Variants of a minibinder against a Ruminococcus cofactor biosynthesis protein

The target was a dinitrogenase iron-molybdenum cofactor biosynthesis protein from Ruminococcus, or possibly one domain of it.

Target sequence: MSQYRIAVATADGHKVDQHFGSASRFDIYRIEDDVSAKEKTISFGNQEGCSGDHRGAEARLELVENCQYVIAARIGSRIQRYFETQRKKYFEMPGSDTDYVIEKIVEYRKRSK

Its site comprised a strand from Lys89 to Glu92, the following loop from Met93 to Ser96, and helices on either side, one bearing Gln80 and Glu84 and the other Tyr100, Lys104, Ile105 and Tyr108.

Starting binder, 64 residues: MTRTRDGNDITYRFELIDSKGRDVTAFLTIRFDDNGEFMGFRLRSSSYEFAKEINVFLFSVLNQ

The two are predicted to dock like this:
């Protein structure tokens, strides 16, 4: 019965190495009945992902709107506050392997059922 | 390791020695809401060589 999504800010799909507000790529995982699968990868082009415009952050917030967990190397304090109001959990896990992080969140979610 | 509490936040400070013999200081802050539900965490470190081990510790705390 449980279904949720995890967004991971990652340049290469293997390491958690991107700041949320400027990440060039997000991998979206869908977890259904405790089984994870990468649902999609969303890449920002040079202009979209590297914009100094604050509207770049809004696009990323829309991208993760349907995700219950957001994983990045850094997440700004204002964005963390916003995630808290939306009941999104957030992990700053610089240097971590994406596969490891997904596995641990699934395990954590199973126990919190 | 030392543990401090500030409101709903718990911060663990790790003092480690990397593979080249250099000191590494890491801070893991775990944030909870007023009902005790985990909301998020923050890792800050002078080196991320130990990120996996610190993540193992994090989840051990969350599963208690």

The binder's fourth strand paired with the target strand through backbone hydrogen bonds, while its first helix lay against the target's Tyr108 helix. All structures and binding effects described here were computed, and would need testing by experiment.

The first mutant, Phe59Ser, decreased predicted affinity. From the binder helix, Phe59 had reached target Phe91, Met93, Lys104 and Tyr108. The serine variant could not be placed reliably on the target, so its contacts were unknown, but a small polar group was probably a poor substitute for a ring spanning so much nonpolar surface. The starting sequence remained the working design.

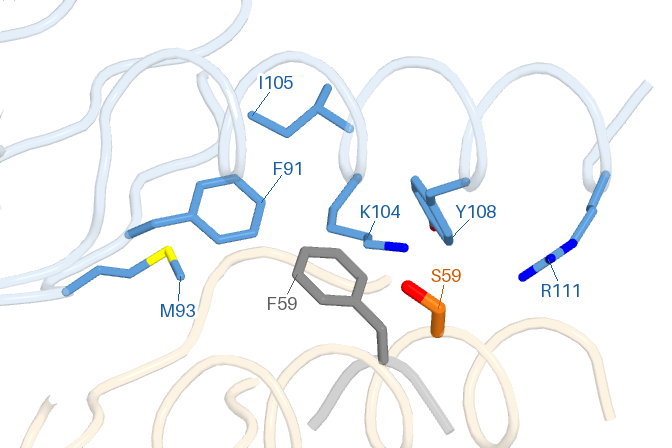
Phe59Ser beside target Phe91, Met93, Lys104 and Tyr108, with the old side chain gray, the new one orange and target residues blue. Each close-up shows one of several predicted models, with close polar atoms joined by dashes; the description keeps to bonds found in a majority of the models.

Ala51Gln left predicted affinity about the same and was not kept. In the binder helix, alanine had only grazed target Pro94 and Gly95. The longer glutamine likewise just brushed that loop, at Met93, Pro94 and Ser96, which suggested a peripheral position.

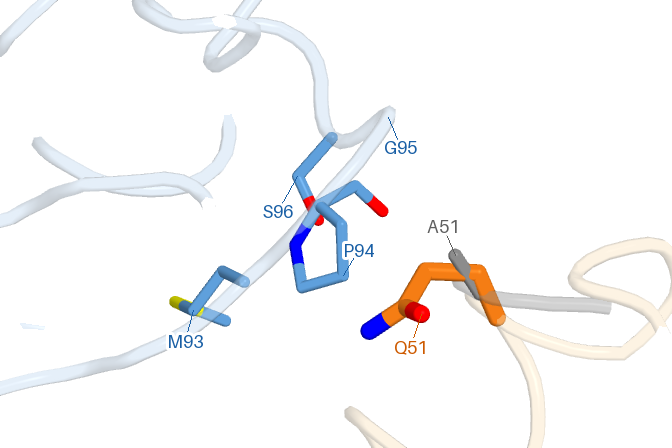
Ala51Gln near the target loop from Met93 to Ser96.

With Asn55Val, predicted affinity increased. This binder helix position had rested against target Met93 and hydrogen-bonded to Ser96. Valine gave up the hydrogen bond, kept Met93 and added Tyr100, neighbours that plausibly suited a nonpolar side chain. Elsewhere, binder Leu43 traded contact with target Pro94 for a backbone hydrogen bond to Glu92, and binder Glu37 gained a salt bridge to target Arg87. Val55 entered the working design.

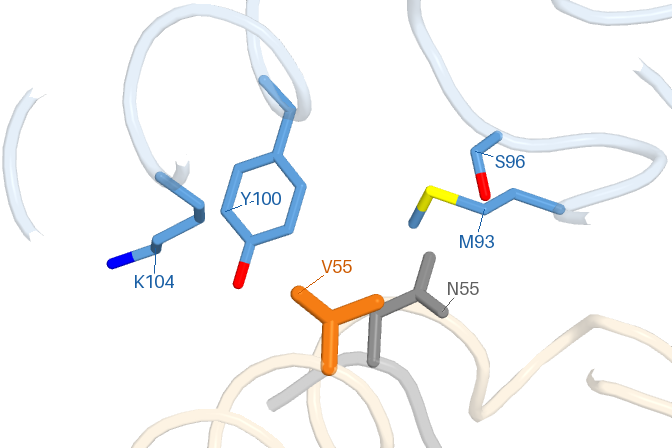
Asn55Val with target Met93, Ser96, Tyr100 and Lys104.

Arg42His lowered predicted affinity, so arginine stayed. On the binder's fourth strand, Arg42 had lain against target Glu92. Histidine hydrogen-bonded to that glutamate, but the neighbouring backbone bond from binder Leu43 to Glu92 disappeared. Weaker strand pairing and the removal of a positive charge beside an acid may both have contributed.

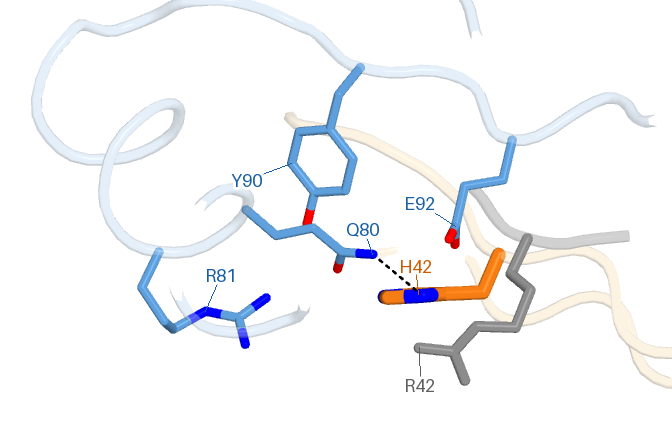
Arg42His among target Gln80, Arg81, Tyr90 and Glu92.

The next mutant, Leu62Phe, decreased predicted affinity and was set aside. Near the end of the binder helix, both leucine and phenylalanine touched target Tyr108, but in the mutant binder Phe38 no longer did. The bulkier ring may have disturbed the fit around this shared tyrosine.

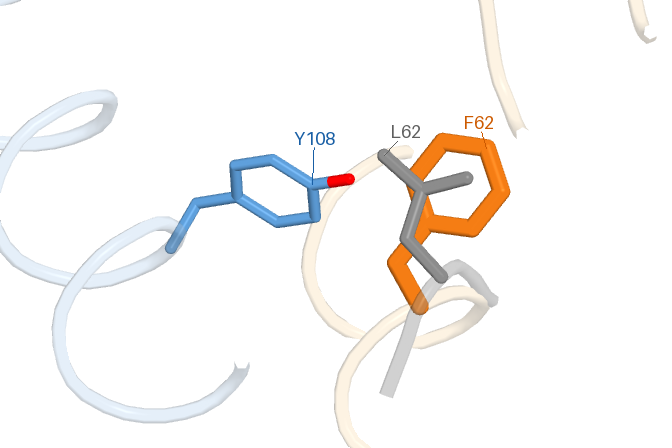
Leu62Phe against target Tyr108.

Gly40Met/Val56Ser increased predicted affinity, and both replacements were carried forward. On the binder's fourth strand, glycine had scarcely reached target Tyr90, whereas methionine laid a flexible, nonpolar side chain against it. In the binder helix, position 56 only skimmed target Tyr100 before and after. Binder Arg42 gained a hydrogen bond to target Gln80, binder Tyr48 reached target Gly95, and binder Phe59 exchanged target Phe91 for Ile105. Although methionine made the more visible change, this mutant could not assign the gain to either replacement.

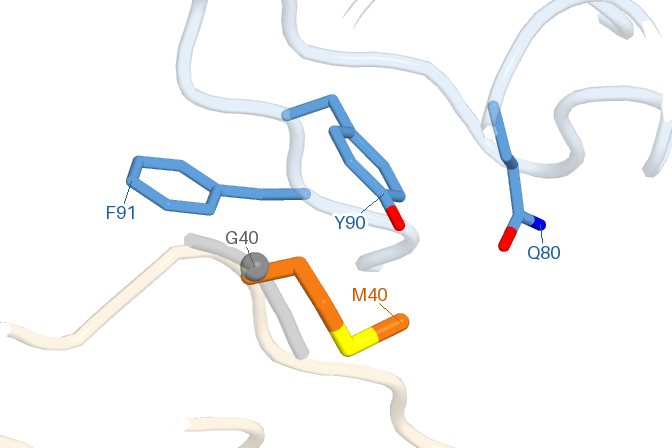
Gly40Met with target Gln80, Tyr90 and Phe91.

For Phe41His/Asn63Tyr, predicted affinity fell sharply, and neither replacement was retained. Phe41, in the binder's pairing strand, had contacted target Phe91 and Met93. Histidine kept Phe91 and hydrogen-bonded to the backbone of Tyr90 and Glu92, but lost Met93. At the end of the binder helix, Asn63 had made only marginal contact, while tyrosine lay against target Glu107, Tyr108 and Arg111 and hydrogen-bonded to Glu107. The salt bridge from binder Arg42 to target Glu92 was lost. A polar ring in nonpolar surroundings was one plausible cost, but the two replacements were not tested separately.

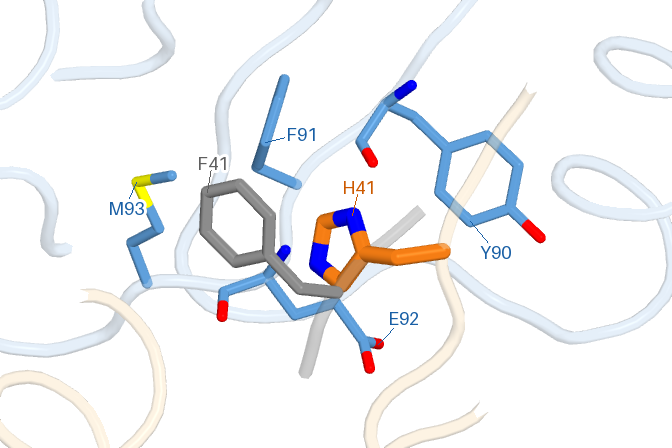
Phe41His beside target Tyr90, Phe91, Glu92 and Met93.

Phe59Val decreased predicted affinity. In the working design, the binder's Phe59 ring covered target Lys104, Ile105 and Tyr108, of which valine reached only Lys104. Binder Val55 also lost target Met93, and gains that included a salt bridge from binder Lys52 to target Asp97 did not compensate. Together with the serine result, this suggested that the position needed reach as well as nonpolar character. Phenylalanine stayed.

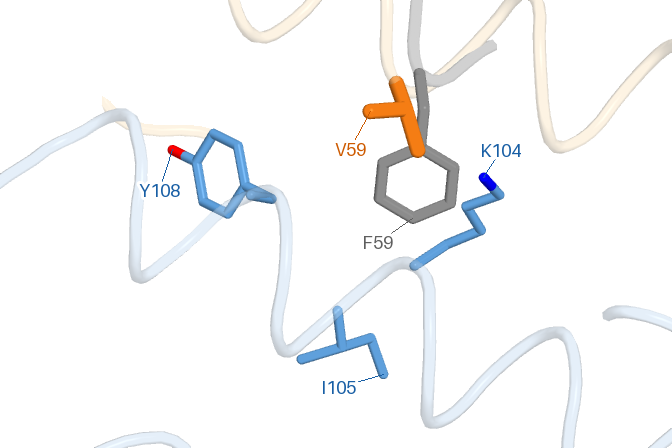
Phe59Val facing target Lys104, Ile105 and Tyr108.

Phe41Tyr made no appreciable difference to predicted affinity and was not adopted. Tyrosine preserved the contacts with target Phe91 and Met93, added packing against Glu92, and made backbone hydrogen bonds to both Tyr90 and Glu92. Binder Leu58 and Phe59 gained contact with target Phe91, while binder Phe38 lost target Tyr108. These rearrangements brought no net benefit.

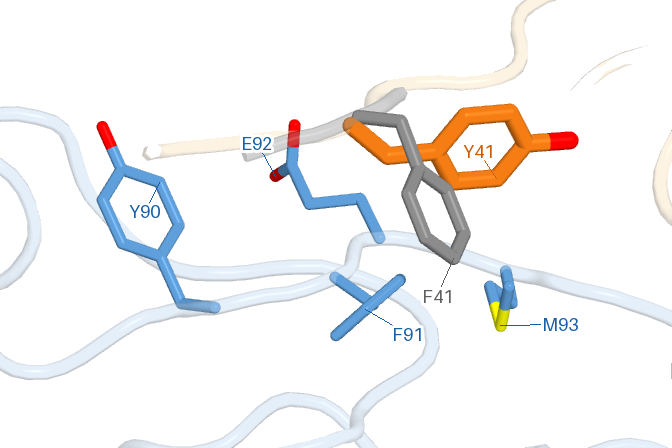
Phe41Tyr along the target segment from Tyr90 to Met93.

Under Phe38Leu/Arg44Val, predicted affinity held roughly steady, and the working design was unchanged. In the binder loop, leucine kept the backbone hydrogen bond to target Lys89 and the contacts with Phe91 and Tyr108, but no longer packed against Lys89. On the fourth strand, Arg44 had formed a salt bridge with target Glu92 while lying against the like-charged Arg74; valine made no lasting contact. Removing an attraction and a repulsion together may have balanced out, though the two replacements could also have offset each other.

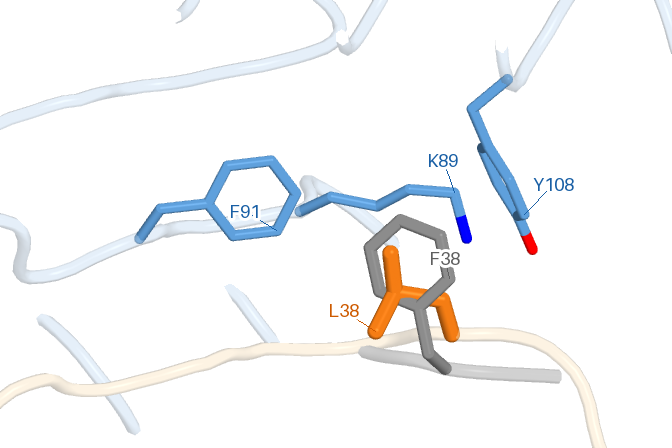
Phe38Leu with target Lys89, Phe91 and Tyr108.

Met40Trp reduced predicted affinity. Like methionine, tryptophan rested on target Tyr90, and it added a hydrogen bond to Glu84. However, binder Arg31 lost its salt bridge to that glutamate, and binder Arg42 lost both its hydrogen bond to target Gln80 and its salt bridge to Glu92. In this background the large ring appeared to disrupt more than it supplied, and methionine was kept.

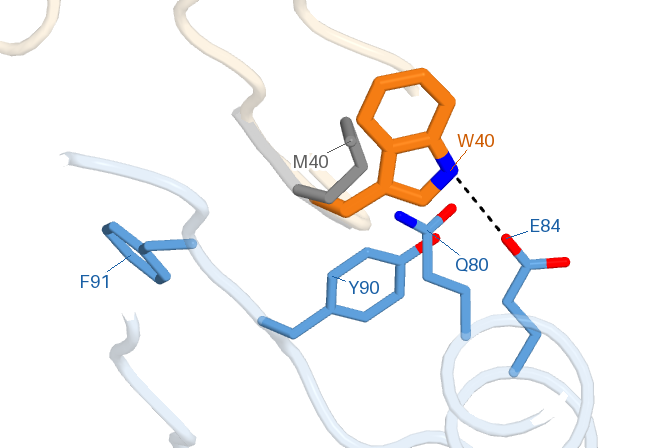
Met40Trp among target Gln80, Glu84, Tyr90 and Phe91.

Phe41Ala produced a large increase in predicted affinity and joined the working design. Alanine gave up target Met93 but still touched Phe91, and its backbone hydrogen-bonded to Tyr90 as well as Glu92. In the binder helix, Leu58 and Phe59 gained target Phe91, and Val55 exchanged target Met93 for Val101. Removing the ring may have let strand and helix settle more comfortably on the target. Tyrosine had produced several of the same contacts without a gain, so contacts alone did not explain the size of the effect.

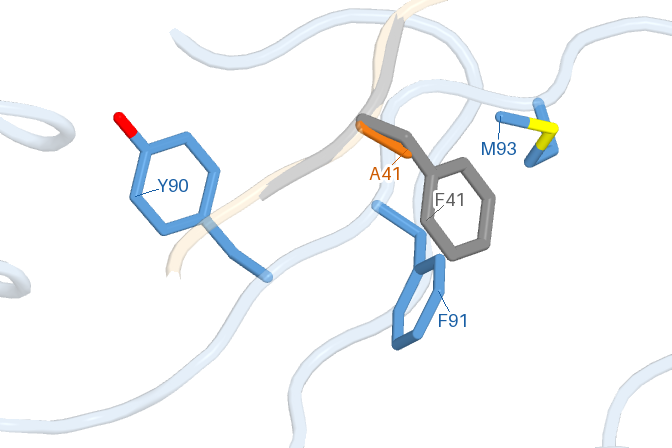
Phe41Ala beside target Tyr90, Phe91 and Met93.

Met40Trp, now made alongside Ala41, left predicted affinity essentially unchanged and was not kept. Where methionine had touched target Tyr90, tryptophan packed against and hydrogen-bonded to both Tyr90 and Glu84. Binder Arg31 again lost its salt bridge to Glu84, but this time binder Arg42 kept its partners. That difference might explain why the same replacement was costly in one background and tolerated in another.

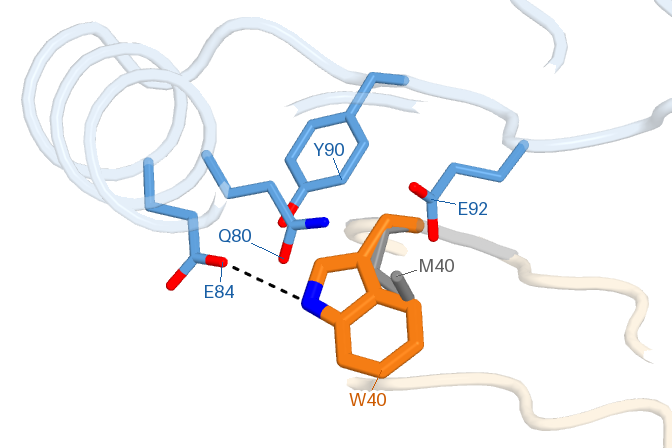
Met40Trp among target Gln80, Glu84, Tyr90 and Glu92.

Ala41Lys caused a large decrease in predicted affinity, and alanine stayed. Lysine retained the backbone bonds to target Tyr90 and Glu92 and the contact with Phe91, and binder Phe38 regained target Tyr108, so the contacts did not account for the drop. A likely cost was fitting a long, charged side chain into a nonpolar space with no acidic partner.

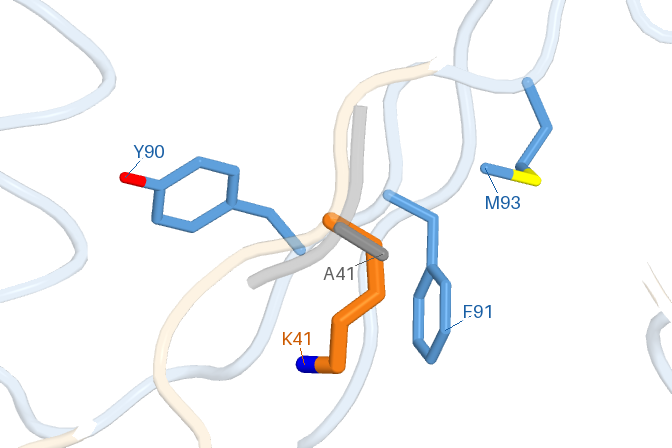
Ala41Lys beside target Tyr90, Phe91 and Met93.

After Tyr48His, predicted affinity was much as before, and tyrosine was retained. From this binder loop, either ring lay against target Pro94 and Gly95, suggesting that the smaller one covered them adequately. A salt bridge between binder Asp33 and target Arg87 disappeared without evident cost.

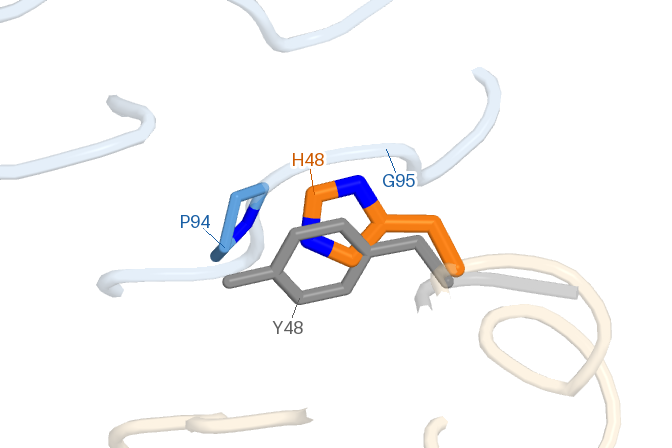
Tyr48His against target Pro94 and Gly95.

Met40Gly had little effect on predicted affinity and was not carried forward. Glycine lost most of the contact with target Tyr90. Binder Ala41 also lost target Phe91 and binder Arg42 its salt bridge to target Glu92, while binder Glu37 and Val55 gained target Lys89 and Met93, respectively. Methionine thus seemed dispensable with Ala41 and Ser56 present, a further reason not to credit it alone for the earlier paired gain.

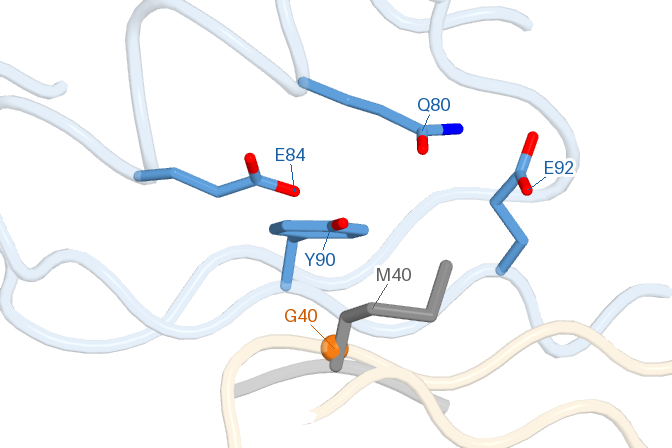
Met40Gly with target Gln80, Glu84, Tyr90 and Glu92.

The best design overall was the Phe41Ala mutant, which carried Gly40Met/Phe41Ala/Asn55Val/Val56Ser relative to the start. Its predicted affinity was far higher than that of the starting binder, and its interface was modelled with confidence.

Final binder sequence: MTRTRDGNDITYRFELIDSKGRDVTAFLTIRFDDNGEFMMARLRSSSYEFAKEIVSFLFSVLNQ

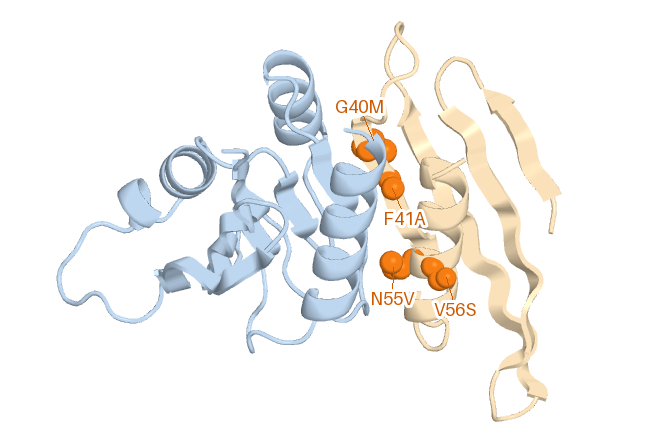
The final complex, with the target pale blue, the binder pale orange and side chains that differ from the start as orange spheres.

The predictions favored a binder whose strand paired with target Tyr90 and Glu92 through the backbone at positions 39, 41 and 43. At binder position 41, facing target Phe91, small nonpolar alanine did far better than phenylalanine, tyrosine or lysine. On the binder helix they favored nonpolar valine at 55 against target Tyr100 and Val101, a large aromatic ring at 59 across target Phe91, Lys104, Ile105 and Tyr108, and leucine at 62 against target Tyr108. Arginine was preferred at binder position 42, within reach of target Gln80 and Glu92. Binder positions 48 and 51 tolerated the replacements tried, as did 40 once Ala41 was present, and 38 and 44 when changed together. The binder changes to avoid, judged by predicted affinity, were lysine at 41, histidine at 42, a small side chain at 59, phenylalanine at 62, and the combination of histidine at 41 with tyrosine at 63.